The site on this DUF3297 family protein from Erythrobacter sp. poses a mixed chemical problem. Greasy side chains from strands and a helix lie among acidic residues and exposed backbone groups, so a binder must cover nonpolar surface without leaving polar atoms unpaired. The binder here is a nanobody, numbered sequentially along its chain. All structures and binding changes are computed predictions, not measurements.

Target: MSEETNPATNSGDVPPDHLSVNPRNSAFDAEVLGRGVGIKFKGRVRTDIEEYSISEGWVRVQAGKTTDRKGQPLTIKLNGPVEAWFEDLGENPPVAKKS

Starting nanobody: QVQLQESGGGLVQPGGSLTLSCAASGYIHRINAMGWFRQAPGKENEGVAAIFVGGGTTTYADSVKGRFTISRDNAKDTVYLRMNSLKPEDTAIYYCASSSGLSRNFPGYNYWGQGTQVTVSS

The predicted pose of the binder on its target:
Amino acid sequence: MSEETNPATNSGDVPPDHLSVNPRNSAFDAEVLGRGVGIKFKGRVRTDIEEYSISEGWVRVQAGKTTDRKGQPLTIKLNGPVEAWFEDLGENPPVAKKS
Amino acid sequence: QVQLQESGGGLVQPGGSLTLSCAASGYIHRINAMGWFRQAPGKENEGVAAIFVGGGTTTYADSVKGRFTISRDNAKDTVYLRMNSLKPEDTAIYYCASSSGLSRNFPGYNYWGQGTQVTVSS
Repeated sequence: MSEETNPATNSGDVPPDHLSVNPRNSAFDAEVLGRGVGIKFKGRVRTDIEEYSISEGWVRVQAGKTTDRKGQPLTIKLNGPVEAWFEDLGENPPVAKKS
Repeated sequence: QVQLQESGGGLVQPGGSLTLSCAASGYIHRINAMGWFRQAPGKENEGVAAIFVGGGTTTYADSVKGRFTISRDNAKDTVYLRMNSLKPEDTAIYYCASSSGLSRNFPGYNYWGQGTQVTVSS
């Protein structure tokens, strides 16, 4: 038996460094988004994250009820450590983070 | 804000079929995923099925795979749950929910409907 030759459990199957729900954003990826992505930001699991960059260390969240000139909700960028994992991998998925 | 309205629940015999609908209104551009959840008496809320709006990818609870189908009509901002081969253990209040963020699993859903009752009884 060899754990090194079992790619299903050791593939490092992690979300990309940068991801956005916004189809106009270059980091949009429908296939990745379809798997669901869990986010920990500054040590807390967040469910309101709409965009992140692990390497740059930020997330974007909706800014309350505030809207832009076109009536779309505004977002704000929050700086801090970001960790991400795919939600379709069951317990203890591989985690992407900056080390 | 997003409002979600479920419909299509009811009483059905084991082996029967129902289709649930969920119409979204309000700030619908905030919807990045929609899903169905259910709560049976005395049990915790359970995810049933989800669909990603942008790509149409679907996920299902193991207990409903092969029996339930989630679909979305982008033109009507409506999501459907077609339920076939219903069993008594499917009896529950079914809730439609949507997520504005990256998560497609509970607790990442931040808008919820009021629920529709499905009862499977002989």

At the start, the nanobody's CDR3 sets Leu102 among the target's Leu19, Val21, Ile39, Ile49, Glu50 and Tyr52. In CDR1, Arg30 forms a salt bridge with target Glu50, and in CDR2, Phe52 rests on target Leu33 and Gly34. Each mutant is compared with the baseline, the best design up to that point.

## Mutant 1: H29K

In this binder, H29K is predicted to leave binding essentially unchanged. His29 in CDR1 only grazes target Gln72, and lysine only grazes target Pro23, so little seems to be at stake. Binder Arg104 gains a hydrogen bond to the backbone of target Arg35, without evident benefit. The baseline stays.

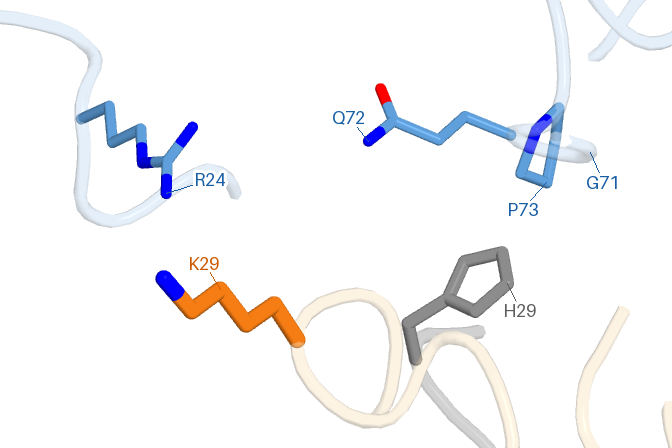
H29K near target Arg24, Gly71, Gln72 and Pro73, with the old side chain gray, the new one orange and target residues blue. Throughout, dashed lines are the polar contacts of just the one model drawn; the text goes by what most predictions agree on, which may be fewer bonds.

## Mutant 2: N32I/S100N/S103I

Versus the baseline, N32I/S100N/S103I is predicted to bind far worse. Before the swaps, Asn32 in CDR1 lies against target Val21, while in CDR3 Ser100 brushes the target and Ser103 hydrogen-bonds to target Glu87. Isoleucine cannot make that side-chain bond, but the mutant has no reliable pose and no single swap can be blamed. All are dropped.

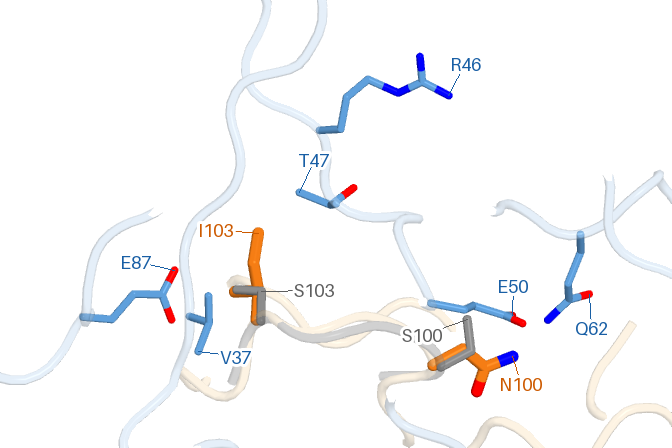
S103I and S100N, with target Val37, Arg46, Thr47, Glu50, Gln62 and Glu87.

## Mutant 3: L102W

Relative to the baseline, L102W probably binds far worse, according to the prediction. Binder Leu102 sits in a largely hydrophobic pocket, and its backbone hydrogen-bonds to the backbones of target Val37 and Ile49. Tryptophan yields no credible pose, which suggests that its rigid indole is too large. Leucine stays.

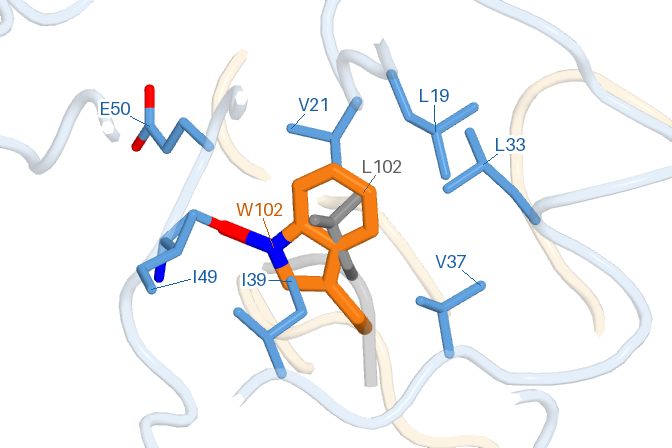
L102W among target Leu19, Val21, Leu33, Val37, Ile39, Ile49 and Glu50.

## Mutant 4: G54H

In this binder, G54H gives a large predicted boost to binding. Gly54 in CDR2 makes no lasting contact, whereas histidine lies against target Phe28, Ala30 and Leu33, plausibly covering a nonpolar patch with its flat ring. Binder Ser103 also gains a backbone hydrogen bond with target Val37. This mutant becomes the baseline.

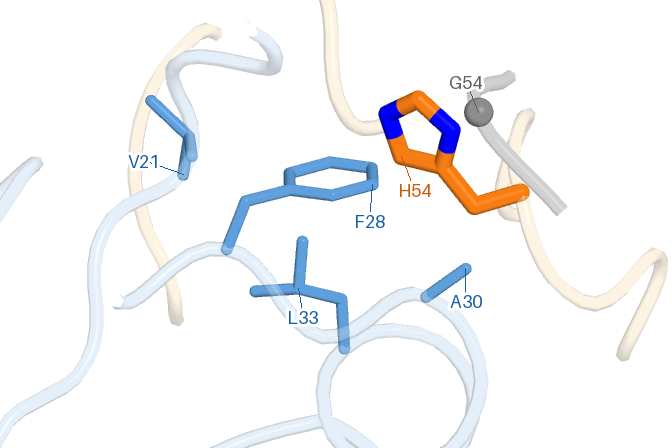
G54H beside target Val21, Phe28, Ala30 and Leu33.

## Mutant 5: H54D

Versus the new baseline, H54D is expected to bind far worse. Aspartate gives up the histidine's contacts with target Phe28, Ala30 and Leu33 and merely brushes target Gly34. A short, charged side chain seems ill suited to this patch, and His54 is retained.

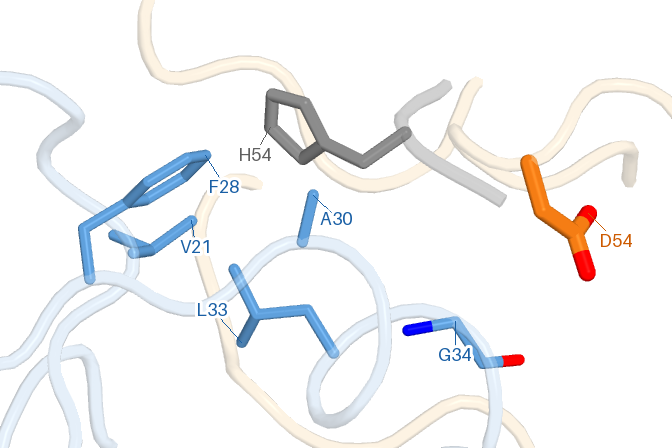
H54D with target Val21, Phe28, Ala30, Leu33 and Gly34.

## Mutant 6: H54L

Relative to the baseline, H54L likely binds far worse in the model. Leucine still meets target Phe28 and Ala30 but misses Leu33. Binder Arg104 gains a hydrogen bond to that residue's backbone, while binder Ser100 loses its packing against target Glu50. Hydrophobicity alone appears insufficient, and the swap is discarded.

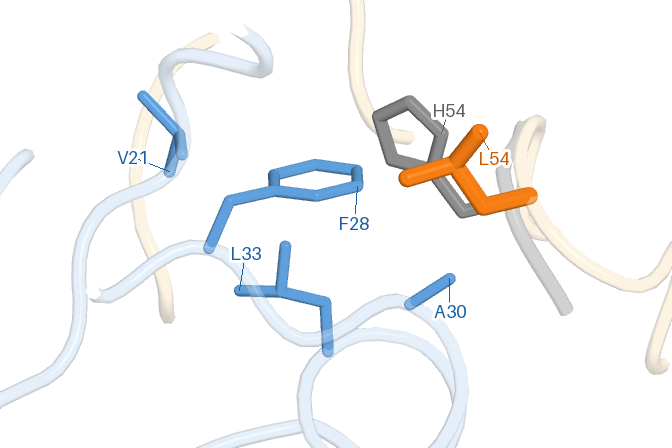
H54L next to target Val21, Phe28, Ala30 and Leu33.

## Mutant 7: H54M

In this binder, H54M sharply reduces predicted binding. Methionine keeps only the contact with target Phe28, losing Ala30 and Leu33. Like aspartate and leucine, it fails to span the patch, so the shape of the histidine ring may be what counts. His54 stays.

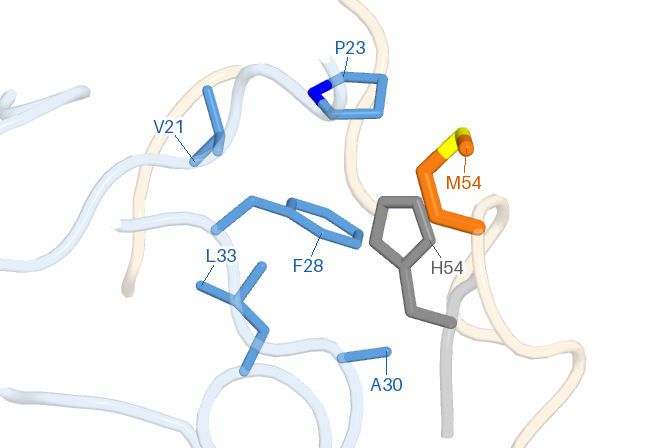
H54M with target Val21, Pro23, Phe28, Ala30 and Leu33.

## Mutant 8: G101I

Versus the baseline, G101I is computed to bind much worse. Gly101 in CDR3 lightly touches target Val21, Thr47, Asp48 and Ile49. Isoleucine presses against the last three, and binder Phe52 gains contact with target Leu33, but neighboring Ser100 loses its hydrogen bonds to target Glu50 and Gln62. The branched side chain may push the loop out of place. It is not kept.

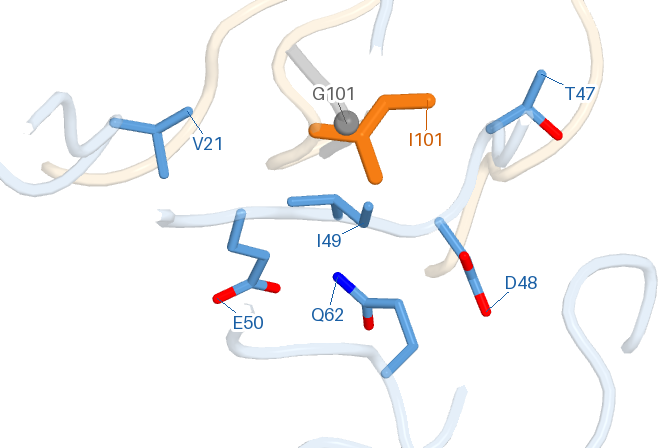
G101I beside target Val21, Thr47, Asp48, Ile49, Glu50 and Gln62.

## Mutant 9: G101S

Relative to the baseline, G101S probably binds better, by the prediction. In place of glycine's glancing contacts, serine makes a hydrogen bond to the backbone of target Thr47. It appears small enough to avoid the disturbance seen with isoleucine while pairing with a polar group. Ser101 joins His54 in the baseline.

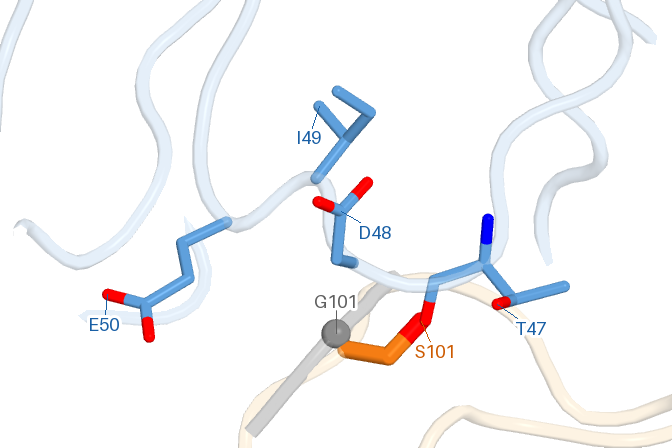
G101S with target Thr47, Asp48, Ile49 and Glu50.

## Mutant 10: L102R

In this binder, L102R causes a large predicted loss of binding. Leucine's packing and backbone hydrogen bonds give way to an uncertain pose. Although target Glu50 and Glu51 border the pocket, its hydrophobic interior presumably disfavors a long, charged side chain. The baseline is unchanged.

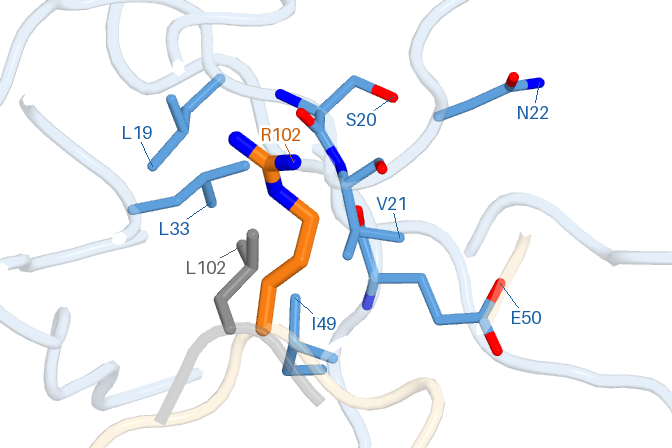
L102R, laid onto the earlier design's pose, with target Leu19, Ser20, Val21, Asn22, Leu33, Ile49 and Glu50.

## Mutant 11: R30Y

Versus the baseline, R30Y is predicted to bind about equally well. Tyrosine gives up the salt bridge to target Glu50 but keeps the packing against target Asn22 and adds a hydrogen bond to it. Binder His29 also gains contact with target Pro23. The salt bridge thus seems replaceable, though the swap is not adopted.

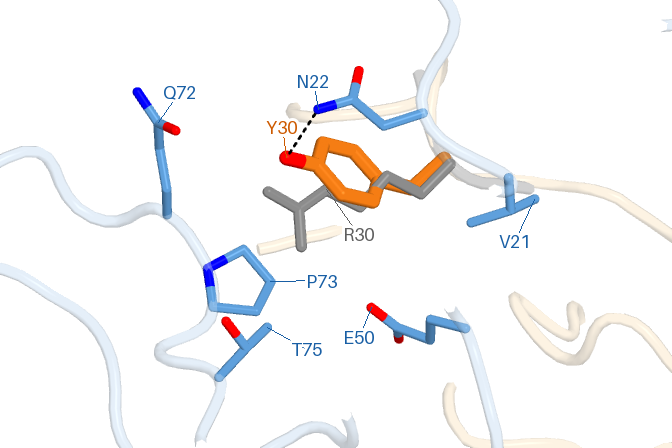
R30Y near target Val21, Asn22, Glu50, Gln72, Pro73 and Thr75.

## Mutant 12: G55T

Relative to the baseline, G55T likely binds worse in the model. Gly55 in CDR2 skims target Gly34, and threonine skims target Ala30 instead. Binder Phe52 gains contacts with target Ala30, Leu33 and Gly34, but His54 loses the first two, and binder His29 loses a hydrogen bond to target Arg24. Threonine may be shifting the neighboring histidine off its patch. Glycine stays.

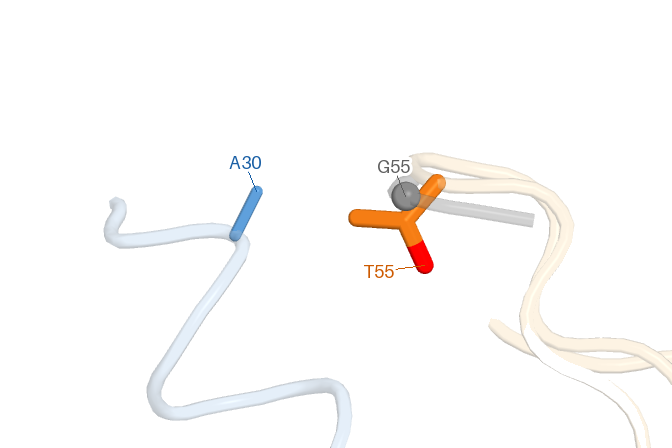
G55T beside target Ala30, with the old binder laid onto the new pose.

## Mutant 13: G55D/L102W/G108D

In this binder, G55D/L102W/G108D greatly reduces predicted binding. The swaps affect the light contact of binder Gly55, the pocket residue, and Gly108 in CDR3, whose backbone hydrogen-bonds to that of target Thr47. No dependable pose emerges. L102W alone had the same effect earlier, so the aspartates cannot be judged. None is carried forward.

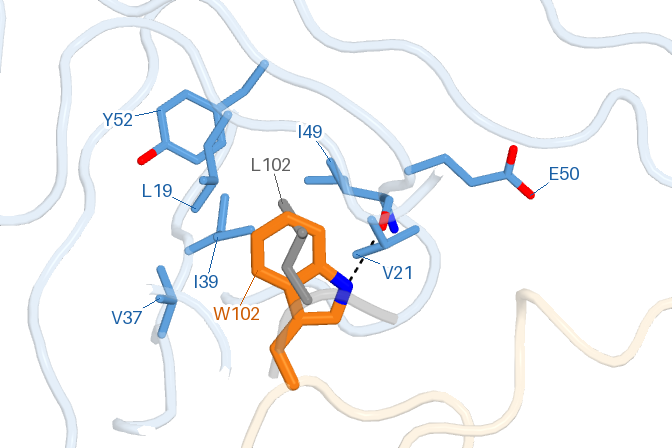
L102W with target Leu19, Val21, Val37, Ile39, Ile49, Glu50 and Tyr52.

## Mutant 14: R30N/T57R/G108A

Versus the baseline, R30N/T57R/G108A is expected to bind better. Asn30 forgoes the salt bridge and rests on target Val21 as well as Asn22. In CDR2, Thr57 grazes target Gly34, while Arg57 makes no persistent contact. Ala108 keeps the backbone bond to target Thr47 and adds packing against target Asp48.

Elsewhere, binder Leu102 gains target Ser20, and binder Ser103 trades its hydrogen bond to target Glu87 for one to the Val37 backbone. The added packing may explain the gain, but no swap is isolated. All three enter the baseline.

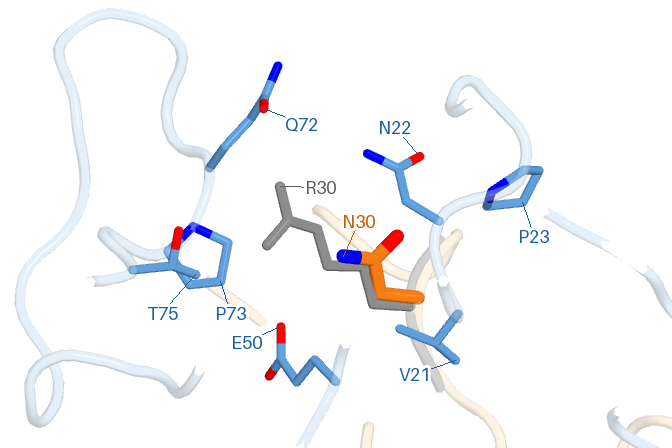
R30N with target Val21, Asn22, Pro23, Glu50, Gln72, Pro73 and Thr75.

## Mutant 15: L102I

Relative to the baseline, L102I probably binds about the same, according to the prediction. Isoleucine preserves the backbone bonds and much of the packing, exchanging target Ser20, Val21 and Glu51 for Leu33 and Val37. Binder Ser103 switches back to target Glu87. The pocket seems to accept either aliphatic side chain of this size, and leucine is retained.

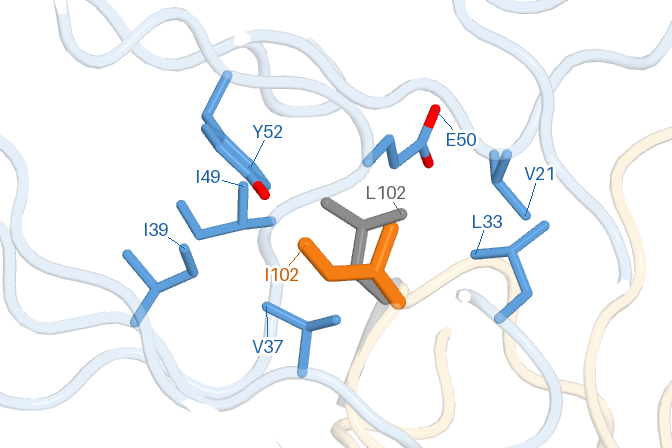
L102I among target Val21, Leu33, Val37, Ile39, Ile49, Glu50 and Tyr52.

## Mutant 16: G55T

In this binder, now carrying Asn30, Arg57 and Ala108, G55T again reduces predicted binding. Threonine packs against target Gly34, which glycine only skims, and binder Tyr27 reaches target Gly71. However, binder His54 loses target Leu33, and binder Ser100 loses its hydrogen bond to target Gln62. Both threonine mutants disturb His54, a plausible shared cause. Gly55 stays.

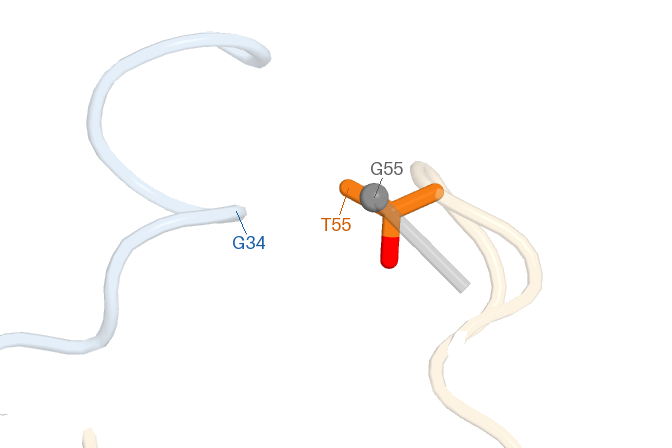
G55T next to target Gly34.

## Mutant 17: H29L/L102I/N105K

Versus the baseline, H29L/L102I/N105K is computed to bind about equally well. Leu29 keeps the histidine's contact with target Pro23 and adds Arg24, while Ile102 sits as it does alone. In CDR3, Lys105 packs against target Glu87 and bonds to it through the backbone, just as asparagine does, with no new salt bridge. The baseline stands.

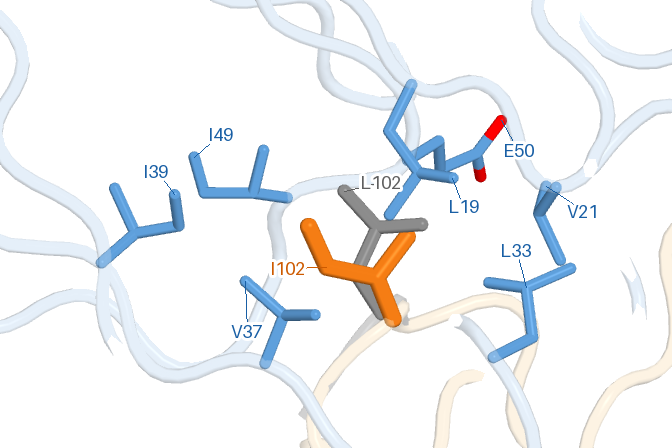
L102I with target Leu19, Val21, Leu33, Val37, Ile39, Ile49 and Glu50.

## What the target wants

The best design overall is mutant 14, which carries R30N/G54H/T57R/G101S/G108A. It has a confidently modelled interface and is predicted to bind far better than the start.

Final nanobody: QVQLQESGGGLVQPGGSLTLSCAASGYIHNINAMGWFRQAPGKENEGVAAIFVHGGRTTYADSVKGRFTISRDNAKDTVYLRMNSLKPEDTAIYYCASSSSLSRNFPAYNYWGQGTQVTVSS

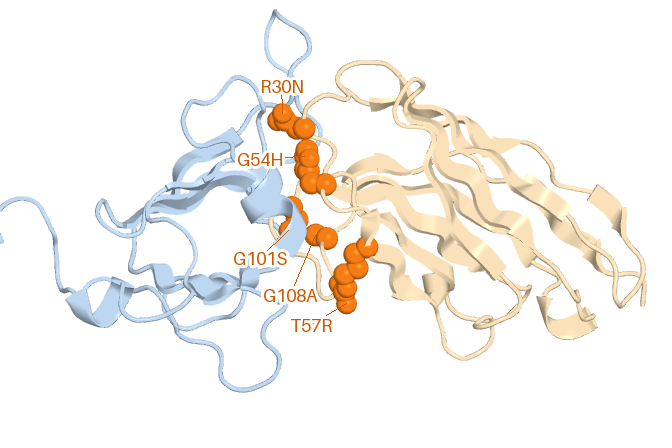
The whole final complex, with the target pale blue, the binder pale orange and side chains that differ from the start as orange spheres.

The predictions favor a medium-sized aliphatic anchor at binder position 102, leucine or isoleucine, with its backbone bonded to target Val37 and Ile49. Around it they favor small residues: Ser101 bonding to the backbone of target Thr47, and Ser100 left free to reach target Glu50 and Gln62. At binder position 54, histidine is the preferred residue of those tried, spanning target Phe28, Ala30 and Leu33, with glycine beside it at 55.

Binder positions 29 and 30 appear more tolerant, and the salt bridge to target Glu50 is dispensable. Asn30, Arg57 and Ala108 are supported only as a group. The predictions argue against tryptophan or arginine at 102, isoleucine at 101, threonine at 55, and aspartate, leucine or methionine at 54. Added contact is worth little when it comes at a neighbor's expense.